# Editing a minibinder against bacterial PhnB protein

Target, PhnB protein: MSNDSTESAAGTGGTGGTDSTRTGIAPWLAVSDGQAAVDFYRAAFGAVELYRLDGEDGRPVVAQLAVDGAAFWIQDDPENSPTASMPHGSGGPVRMILTVADPDRLFGQAVAAGATTIAEVHEDHGWRVGRVADPSGHHWEISRQTGSDA

Starting binder: GYTREEYRELLQLAYRNFRRRTTDPEARREFKSIVIAYARSIASGRGDVRGIRRILRMAGLPLELR

Here is the predicted structure of the unmutated complex.
Amino acid sequence: MSNDSTESAAGTGGTGGTDSTRTGIAPWLAVSDGQAAVDFYRAAFGAVELYRLDGEDGRPVVAQLAVDGAAFWIQDDPENSPTASMPHGSGGPVRMILTVADPDRLFGQAVAAGATTIAEVHEDHGWRVGRVADPSGHHWEISRQTGSDA
Amino acid sequence: GYTREEYRELLQLAYRNFRRRTTDPEARREFKSIVIAYARSIASGRGDVRGIRRILRMAGLPLELR
């Protein structure tokens, strides 16, 4: 008897001190400008802010964001962002894969919000896929599987 | 204990006050790391009064906490 509403109640704050660690993996992205990054992910991907800590200039030092419930962290850390640390838009060794219902629309939103096109949306062996670099230089593959169900 | 928002506010205060008192880049980097680690704890609902009191003391704000 799994109850998603009961487990989602863990997001109501203050947990009674019981340690119920669950294994997860989440990205931690060094971004070139914390506030600009929050604004970009909100406009490009509809990200919502789950948590943030601001510094003295009102810019986030760190934030936790979620795209359709999938959470990730960003840290204001321009020296370690891909635009500062990687050659010519390479995006670094890690590519984010963002699987969405409408990759054409989300791709367009990302470019309008300031992303750079790395590869236009196209069909690729059962996928509709495009790739952008965000303003900090991280690469995002925006995609959906387009094959027919059995 | 405190709410997630109260812990966040105290942590922001500590971060800002430390930076006002300390311009050494290495000291600022080290304190930022401590602040970020604690922010993760707060975000997951695991903030605690002893941790925030220690951080405030490092920032020169030994405030009375409940």
């Amino acid at each position: 008897m799994s109850n998603d509403s009961t487990e989602s109640a863990a997001g109501t704050g203050g947990t009674g001190g019981t340690d119920s660690t669950r294994t997860g993996i989440a990205p931690w992205l060094a971004v070139s400008d914390g506030q600009a990054a929050v604004d970009f992910y909100r406009a490009a991907f509809g990200a919502v802010e789950l948590y943030r800590l601001d510094g003295e200039d009102g810019r986030p030092v760190v934030a936790q964001l979620a795209v359709d419930g999938a959470a990730f962290w960003i840290q204001d850390d321009p020296e370690n962002s891909p635009t500062a640390s990687m050659p010519h838009g390479s995006g670094g060794p890690v590519r984010m894969i963002l699987t969405v219902a409408d990759p054409d629309r989300l791709f367009g939103q990302a470019v309008a919000a300031g992303a750079t096109t790395i590869a236009e949306v196209h069909e690729d062996h059962g996928w509709r896929v495009g790739r952008v670099a965000d303003p900090s230089g991280h690469h995002w593959e925006i995609s959906r599987q387009t094959g027919s169900d059995a | 204990g405190y709410t997630r928002e109260e812990y966040r506010e105290l942590l922001q205060l500590a971060y800002r006050n430390f930076r006002r008192r300390t311009t050494d880049p290495e000291a600022r980097r080290e304190f930022k790391s401590i602040v970020i680690a604690y922010a993760r704890s707060i975000a997951s609902g695991r903030g605690d009064v002893r941790g925030i009191r220690r951080i405030l003391r490092m920032a020169g704000l030994p405030l009375e906490l409940r």

Every structure and outcome here comes from prediction, and none has been measured.

## The binder's helices and loop

Problem 1. The starting design is the current lead, and it has no reliable placement on the target, so its contacts are unknown. How does I36N+A39I, in binder helix 2, compare?

Solution. The variant ranks about level, and the lead stays. Adding an amide and a larger hydrophobic group leaves the placement uncertain, so no contacts can be read.

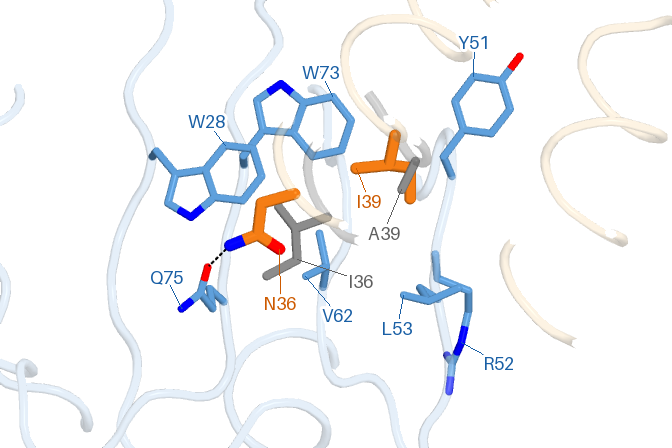
I36N+A39I near target W28, Y51 and W73, with old side chains gray, new ones orange and target residues blue. Each close-up shows one of several predicted models, with close polar atoms joined by dashes; some don't hold up in repeat predictions, and the text doesn't count them.

Problem 2. Binder S41, in helix 2, has no known partner. What does a long, positive side chain do in S41K?

Solution. It ranks lower and is dropped. The binding mode is still unresolved and offers no explanation.

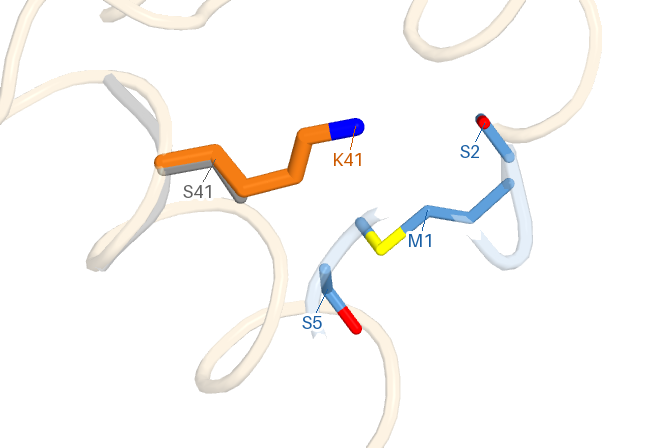
S41K near target M1, S2 and S5, with the old binder laid onto the new pose.

Problem 3. A43V+V49Q enlarges a side chain in binder helix 2 and makes one in helix 3 polar, neither with established contacts. How does it fare?

Solution. The pair underperforms in silico. There is again no dependable complex, and the two effects cannot be separated.

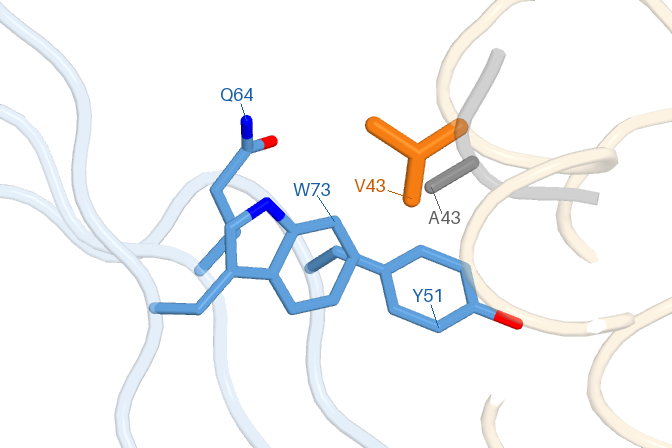
A43V near target Y51, Q64 and W73.

Problem 4. Y15F removes a hydroxyl from binder helix 1, where no contacts are yet defined. What follows?

Solution. The edit is expected to reduce affinity. The hydroxyl may be useful, but with both designs placed uncertainly, no partner can be named.

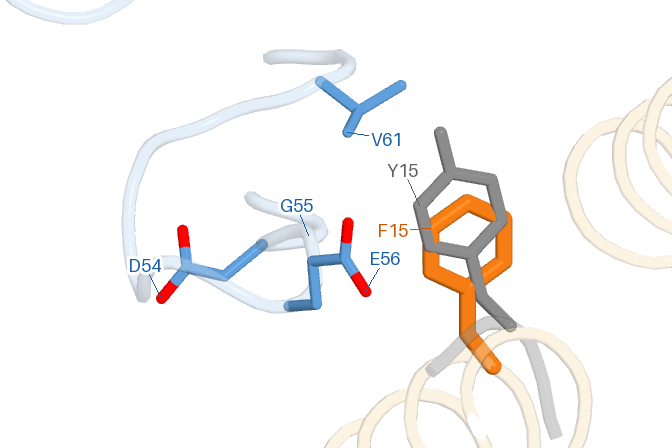
Y15F near target D54, G55, E56 and V61.

Problem 5. I36Q replaces hydrophobic binder I36, its partners unknown, with a flexible amide. How does this rank?

Solution. It ranks lower, and the binder still finds no settled position. Lost hydrophobic surface is a possible cost, though the earlier variant containing I36N holds level.

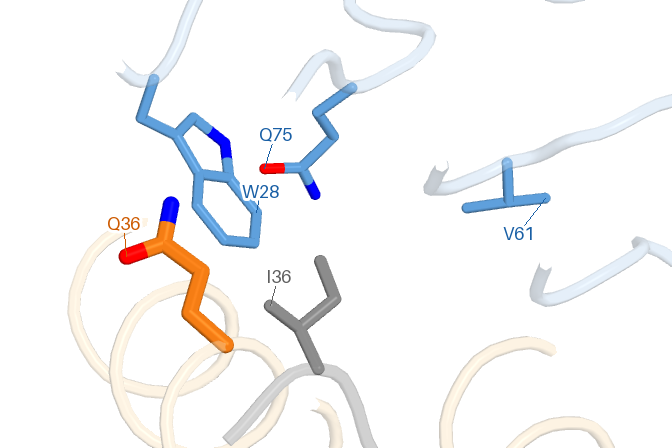
I36Q near target W28, V61 and Q75.

Problem 6. A43M+G45S lengthens a side chain in binder helix 2 and replaces a flexible loop glycine. Neither old residue has a known contact. What is predicted?

Solution. This variant underperforms in silico, so the starting design remains the current lead. Without a trustworthy complex, neither edit can be singled out.

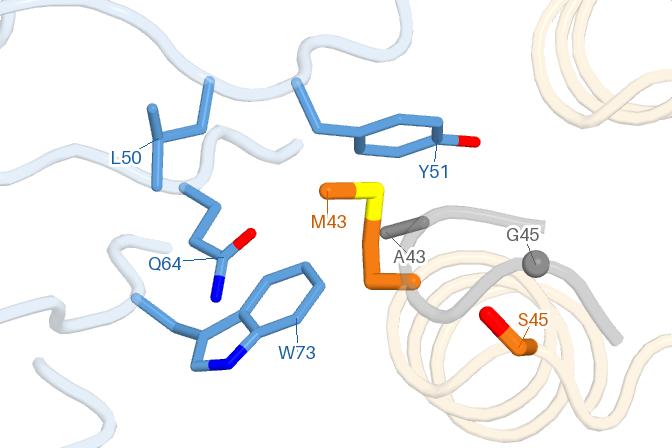
A43M+G45S near target L50, Y51, Q64 and W73.

Problem 7. A39S adds a hydroxyl to binder A39, a helix 2 residue with no assigned partner. What happens?

Solution. The variant ranks higher and becomes the current lead. The binder now has a well-defined placement, with S39 resting against target Y51 and hydrogen bonding to it. A small polar group probably helps fix the helix in position without crowding the ring.

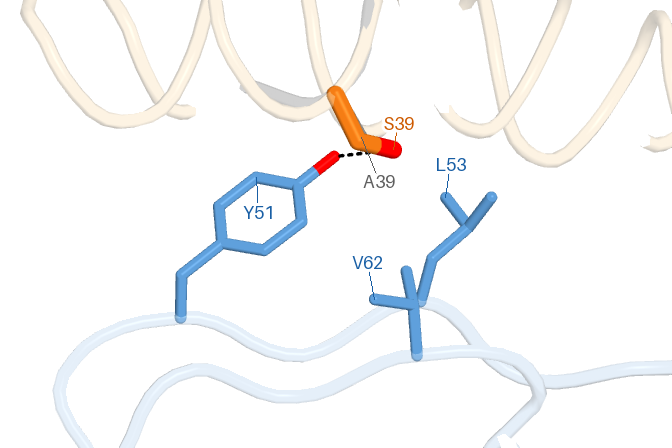
A39S near target Y51, L53 and V62.

## Around target Y51, L53 and W73

Problem 8. Binder R8, in helix 1, lies against target Y51, while binder A43 touches target Y51 and W73. How does R8E+A43E fare?

Solution. It ranks far lower, and the defined placement is lost. Carboxylates are plausibly poor partners for this aromatic patch, since burying them is costly, but either edit could be responsible.

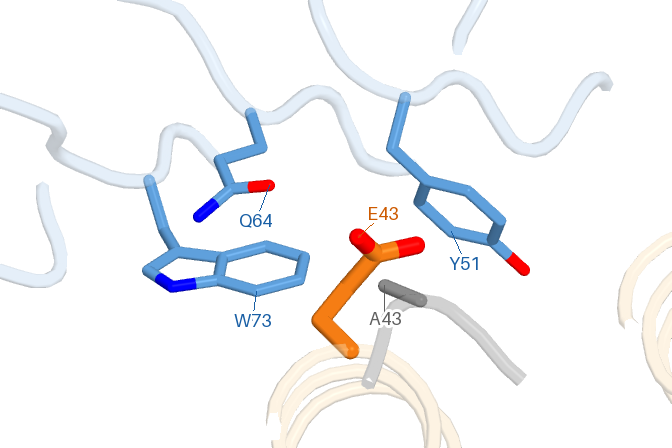
A43E near target Y51, Q64 and W73.

Problem 9. Binder S41 makes no persistent contact, and binder A43 meets target Y51 and W73. What does S41K+A43M do to the current lead?

Solution. The pair is expected to enhance affinity, and both edits are carried forward. Binder M43 keeps the aromatic contacts and reaches target L50, while binder K41 has no consistent partner. Elsewhere, binder I36 gains contact with target V62, binder S39 meets target W73, and binder R46 hydrogen bonds to target T21. Binder R4 loses its hydrogen bond to the target L50 backbone.

Flexible methionine may fill the hydrophobic patch better than alanine, but no variant isolates it. Both edits appear in lower-ranked variants of the starting design, so their value may depend on each other or on binder S39.

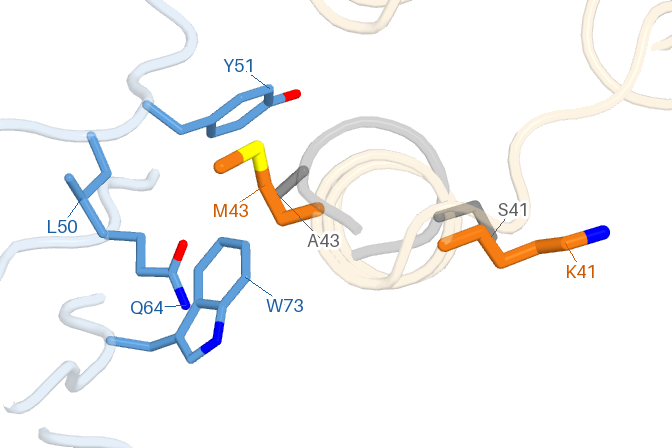
S41K+A43M near target L50, Y51, Q64 and W73.

Problem 10. Binder L11, in helix 1, nestles against target L53. How does the aromatic edit L11F compare?

Solution. It underperforms by a wide margin in silico, and the complex becomes uncertain. Both side chains are hydrophobic, so shape is the likely issue: a broad, rigid ring may not fit where leucine does.

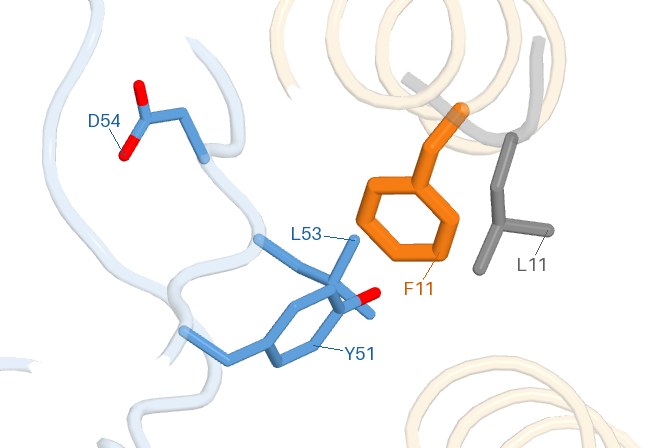
L11F near target Y51, L53 and D54.

Problem 11. Binder L11 touches target L53, and binder M43 covers target L50, Y51 and W73. What is the effect of L11Y+M43R?

Solution. A large reduction in affinity is expected, and no reliable placement survives. Tyrosine may repeat the phenylalanine misfit, while arginine brings charge to a hydrophobic patch. Since a ring at position 11 is costly by itself, the arginine's share is unknown.

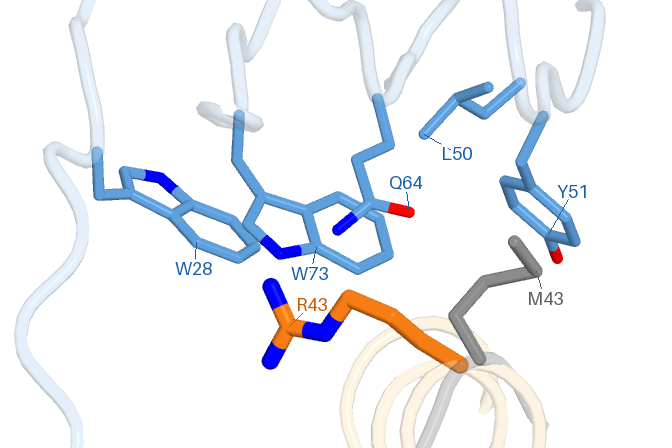
M43R near target W28, L50, Y51, Q64 and W73, with the variant laid onto the earlier design's pose.

## Along the target's strands

Problem 12. Binder K32, in helix 2, contacts target V61 and hydrogen bonds to the target D76 backbone. How does K32H rank?

Solution. Lower than the current lead. Binder H32 still touches target V61 but hydrogen bonds to target Q75 instead. Binder Y15 also loses contact with target G55, and binder I36 with target V62. Histidine probably lacks the reach for the original bond, and the adjustment may loosen nearby packing.

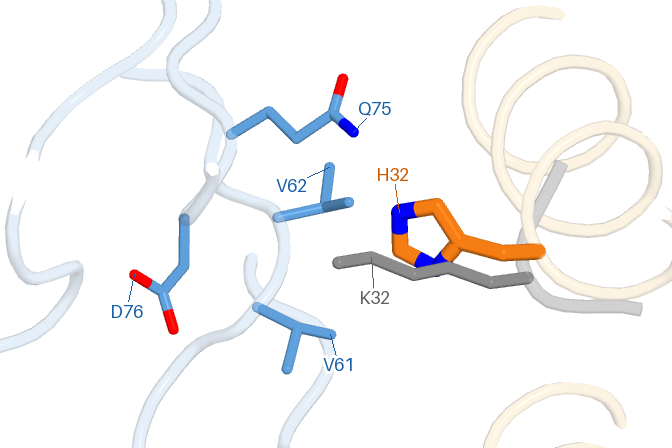
K32H near target V61, V62, Q75 and D76.

Problem 13. Binder Q12, in helix 1, lies along target L53 and D54 and hydrogen bonds to the D54 backbone. What does Q12K do beside this acidic residue?

Solution. The variant ranks much lower and has no dependable binding mode. Glutamine's amide can both donate and accept hydrogen bonds, whereas lysine's amine only donates. The backbone bond probably matters more than a possible charge pair.

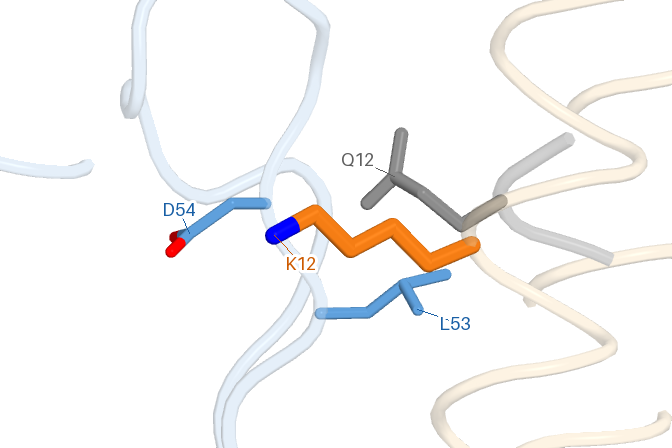
Q12K near target L53 and D54.

Problem 14. Binder S39 hydrogen bonds to target Y51 and sits against both that ring and target W73. What follows from S39G?

Solution. The edit is expected to reduce affinity sharply, and the placement becomes unclear. Glycine gives up the hydroxyl and the side-chain packing, and it may also weaken the helix.

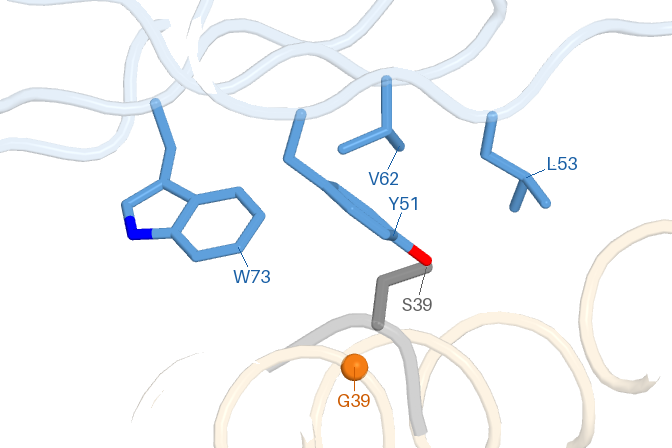
S39G near target Y51, L53, V62 and W73.

Problem 15. Binder R19, in helix 1, forms a salt bridge with target E56. How does the uncharged R19L fare?

Solution. It strongly outperforms the current lead in silico and replaces it. The salt bridge is gone, binder L19 rests on target G55, and binder K32 no longer touches target V61. Glycine leaves its backbone accessible, so a compact hydrophobic group may fit closely there, while an exposed salt bridge may be worth little. Leucine could also help stabilize the helix.

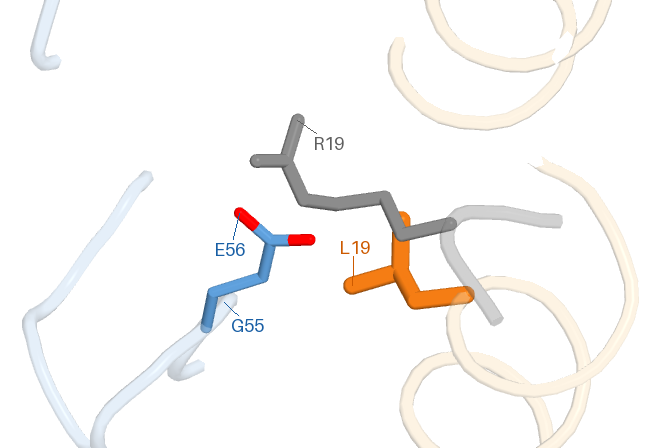
R19L near target G55 and E56.

Problem 16. Binder S39 still touches target Y51 and W73, with its hydrogen bond to Y51. What does the branched, nonpolar S39V do?

Solution. It ranks far lower, with no convincing placement, and is dropped. Valine cannot make the hydrogen bond and may crowd the rings. Designs with alanine, isoleucine or glycine here also lack a defined placement, which points to the hydroxyl as the useful feature.

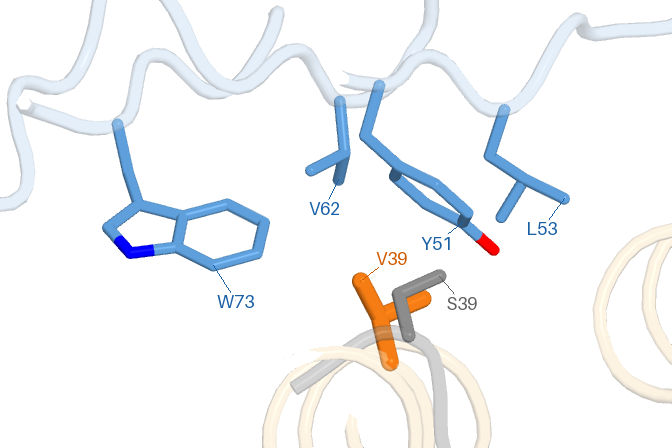
S39V near target Y51, L53, V62 and W73.

## The whole interface

The best design overall carries R19L+A39S+S41K+A43M. It ranks far higher than the start and has a confidently predicted interface.

Final binder: GYTREEYRELLQLAYRNFLRRTTDPEARREFKSIVIAYSRKIMSGRGDVRGIRRILRMAGLPLELR

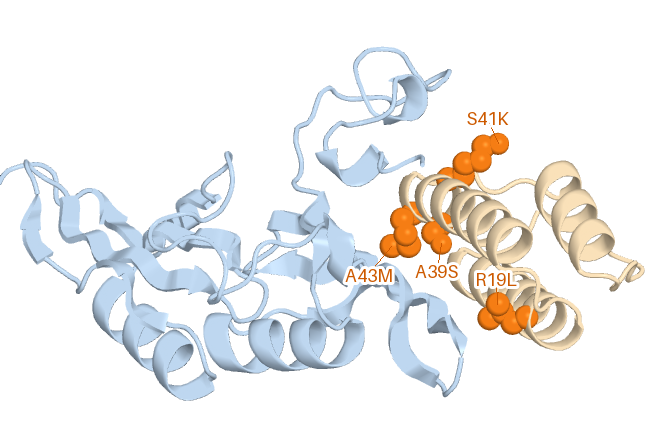
The whole final complex, with the target pale blue, the binder pale orange and side chains that differ from the start as orange spheres.

The predictions favor a binder that covers the target's strands with closely fitting hydrophobic groups and well-placed hydrogen bonds. On binder helix 2, position 39 calls for serine, bonded to target Y51 and close to target W73. Methionine at 43 suits target L50, Y51 and W73, although its benefit appears only together with binder K41. Binder V35, I36, R40 and I42 extend the packing over target W28, Y51, L53, V62, W73 and Q75.

On binder helix 1, the predictions favor leucine at 11 against target L53, glutamine at 12 for the target D54 backbone, and leucine at 19 over target G55. Binder R8 leans on target Y51, and binder Y15 spans target L53, D54, G55 and V61. Polar links complete the modelled interface: binder K32 to the target D76 backbone, binder R28 to target E56, and binder R46 to target T21.

The predictions disfavor aromatic rings at binder position 11, lysine at 12, histidine at 32, and glycine or valine at 39. Charged replacements at 8 and 43 also look risky, though they appear only in paired edits. A nearby acidic target residue is not reason enough to choose a positive side chain, since glutamine at 12 and leucine at 19 both outrank one.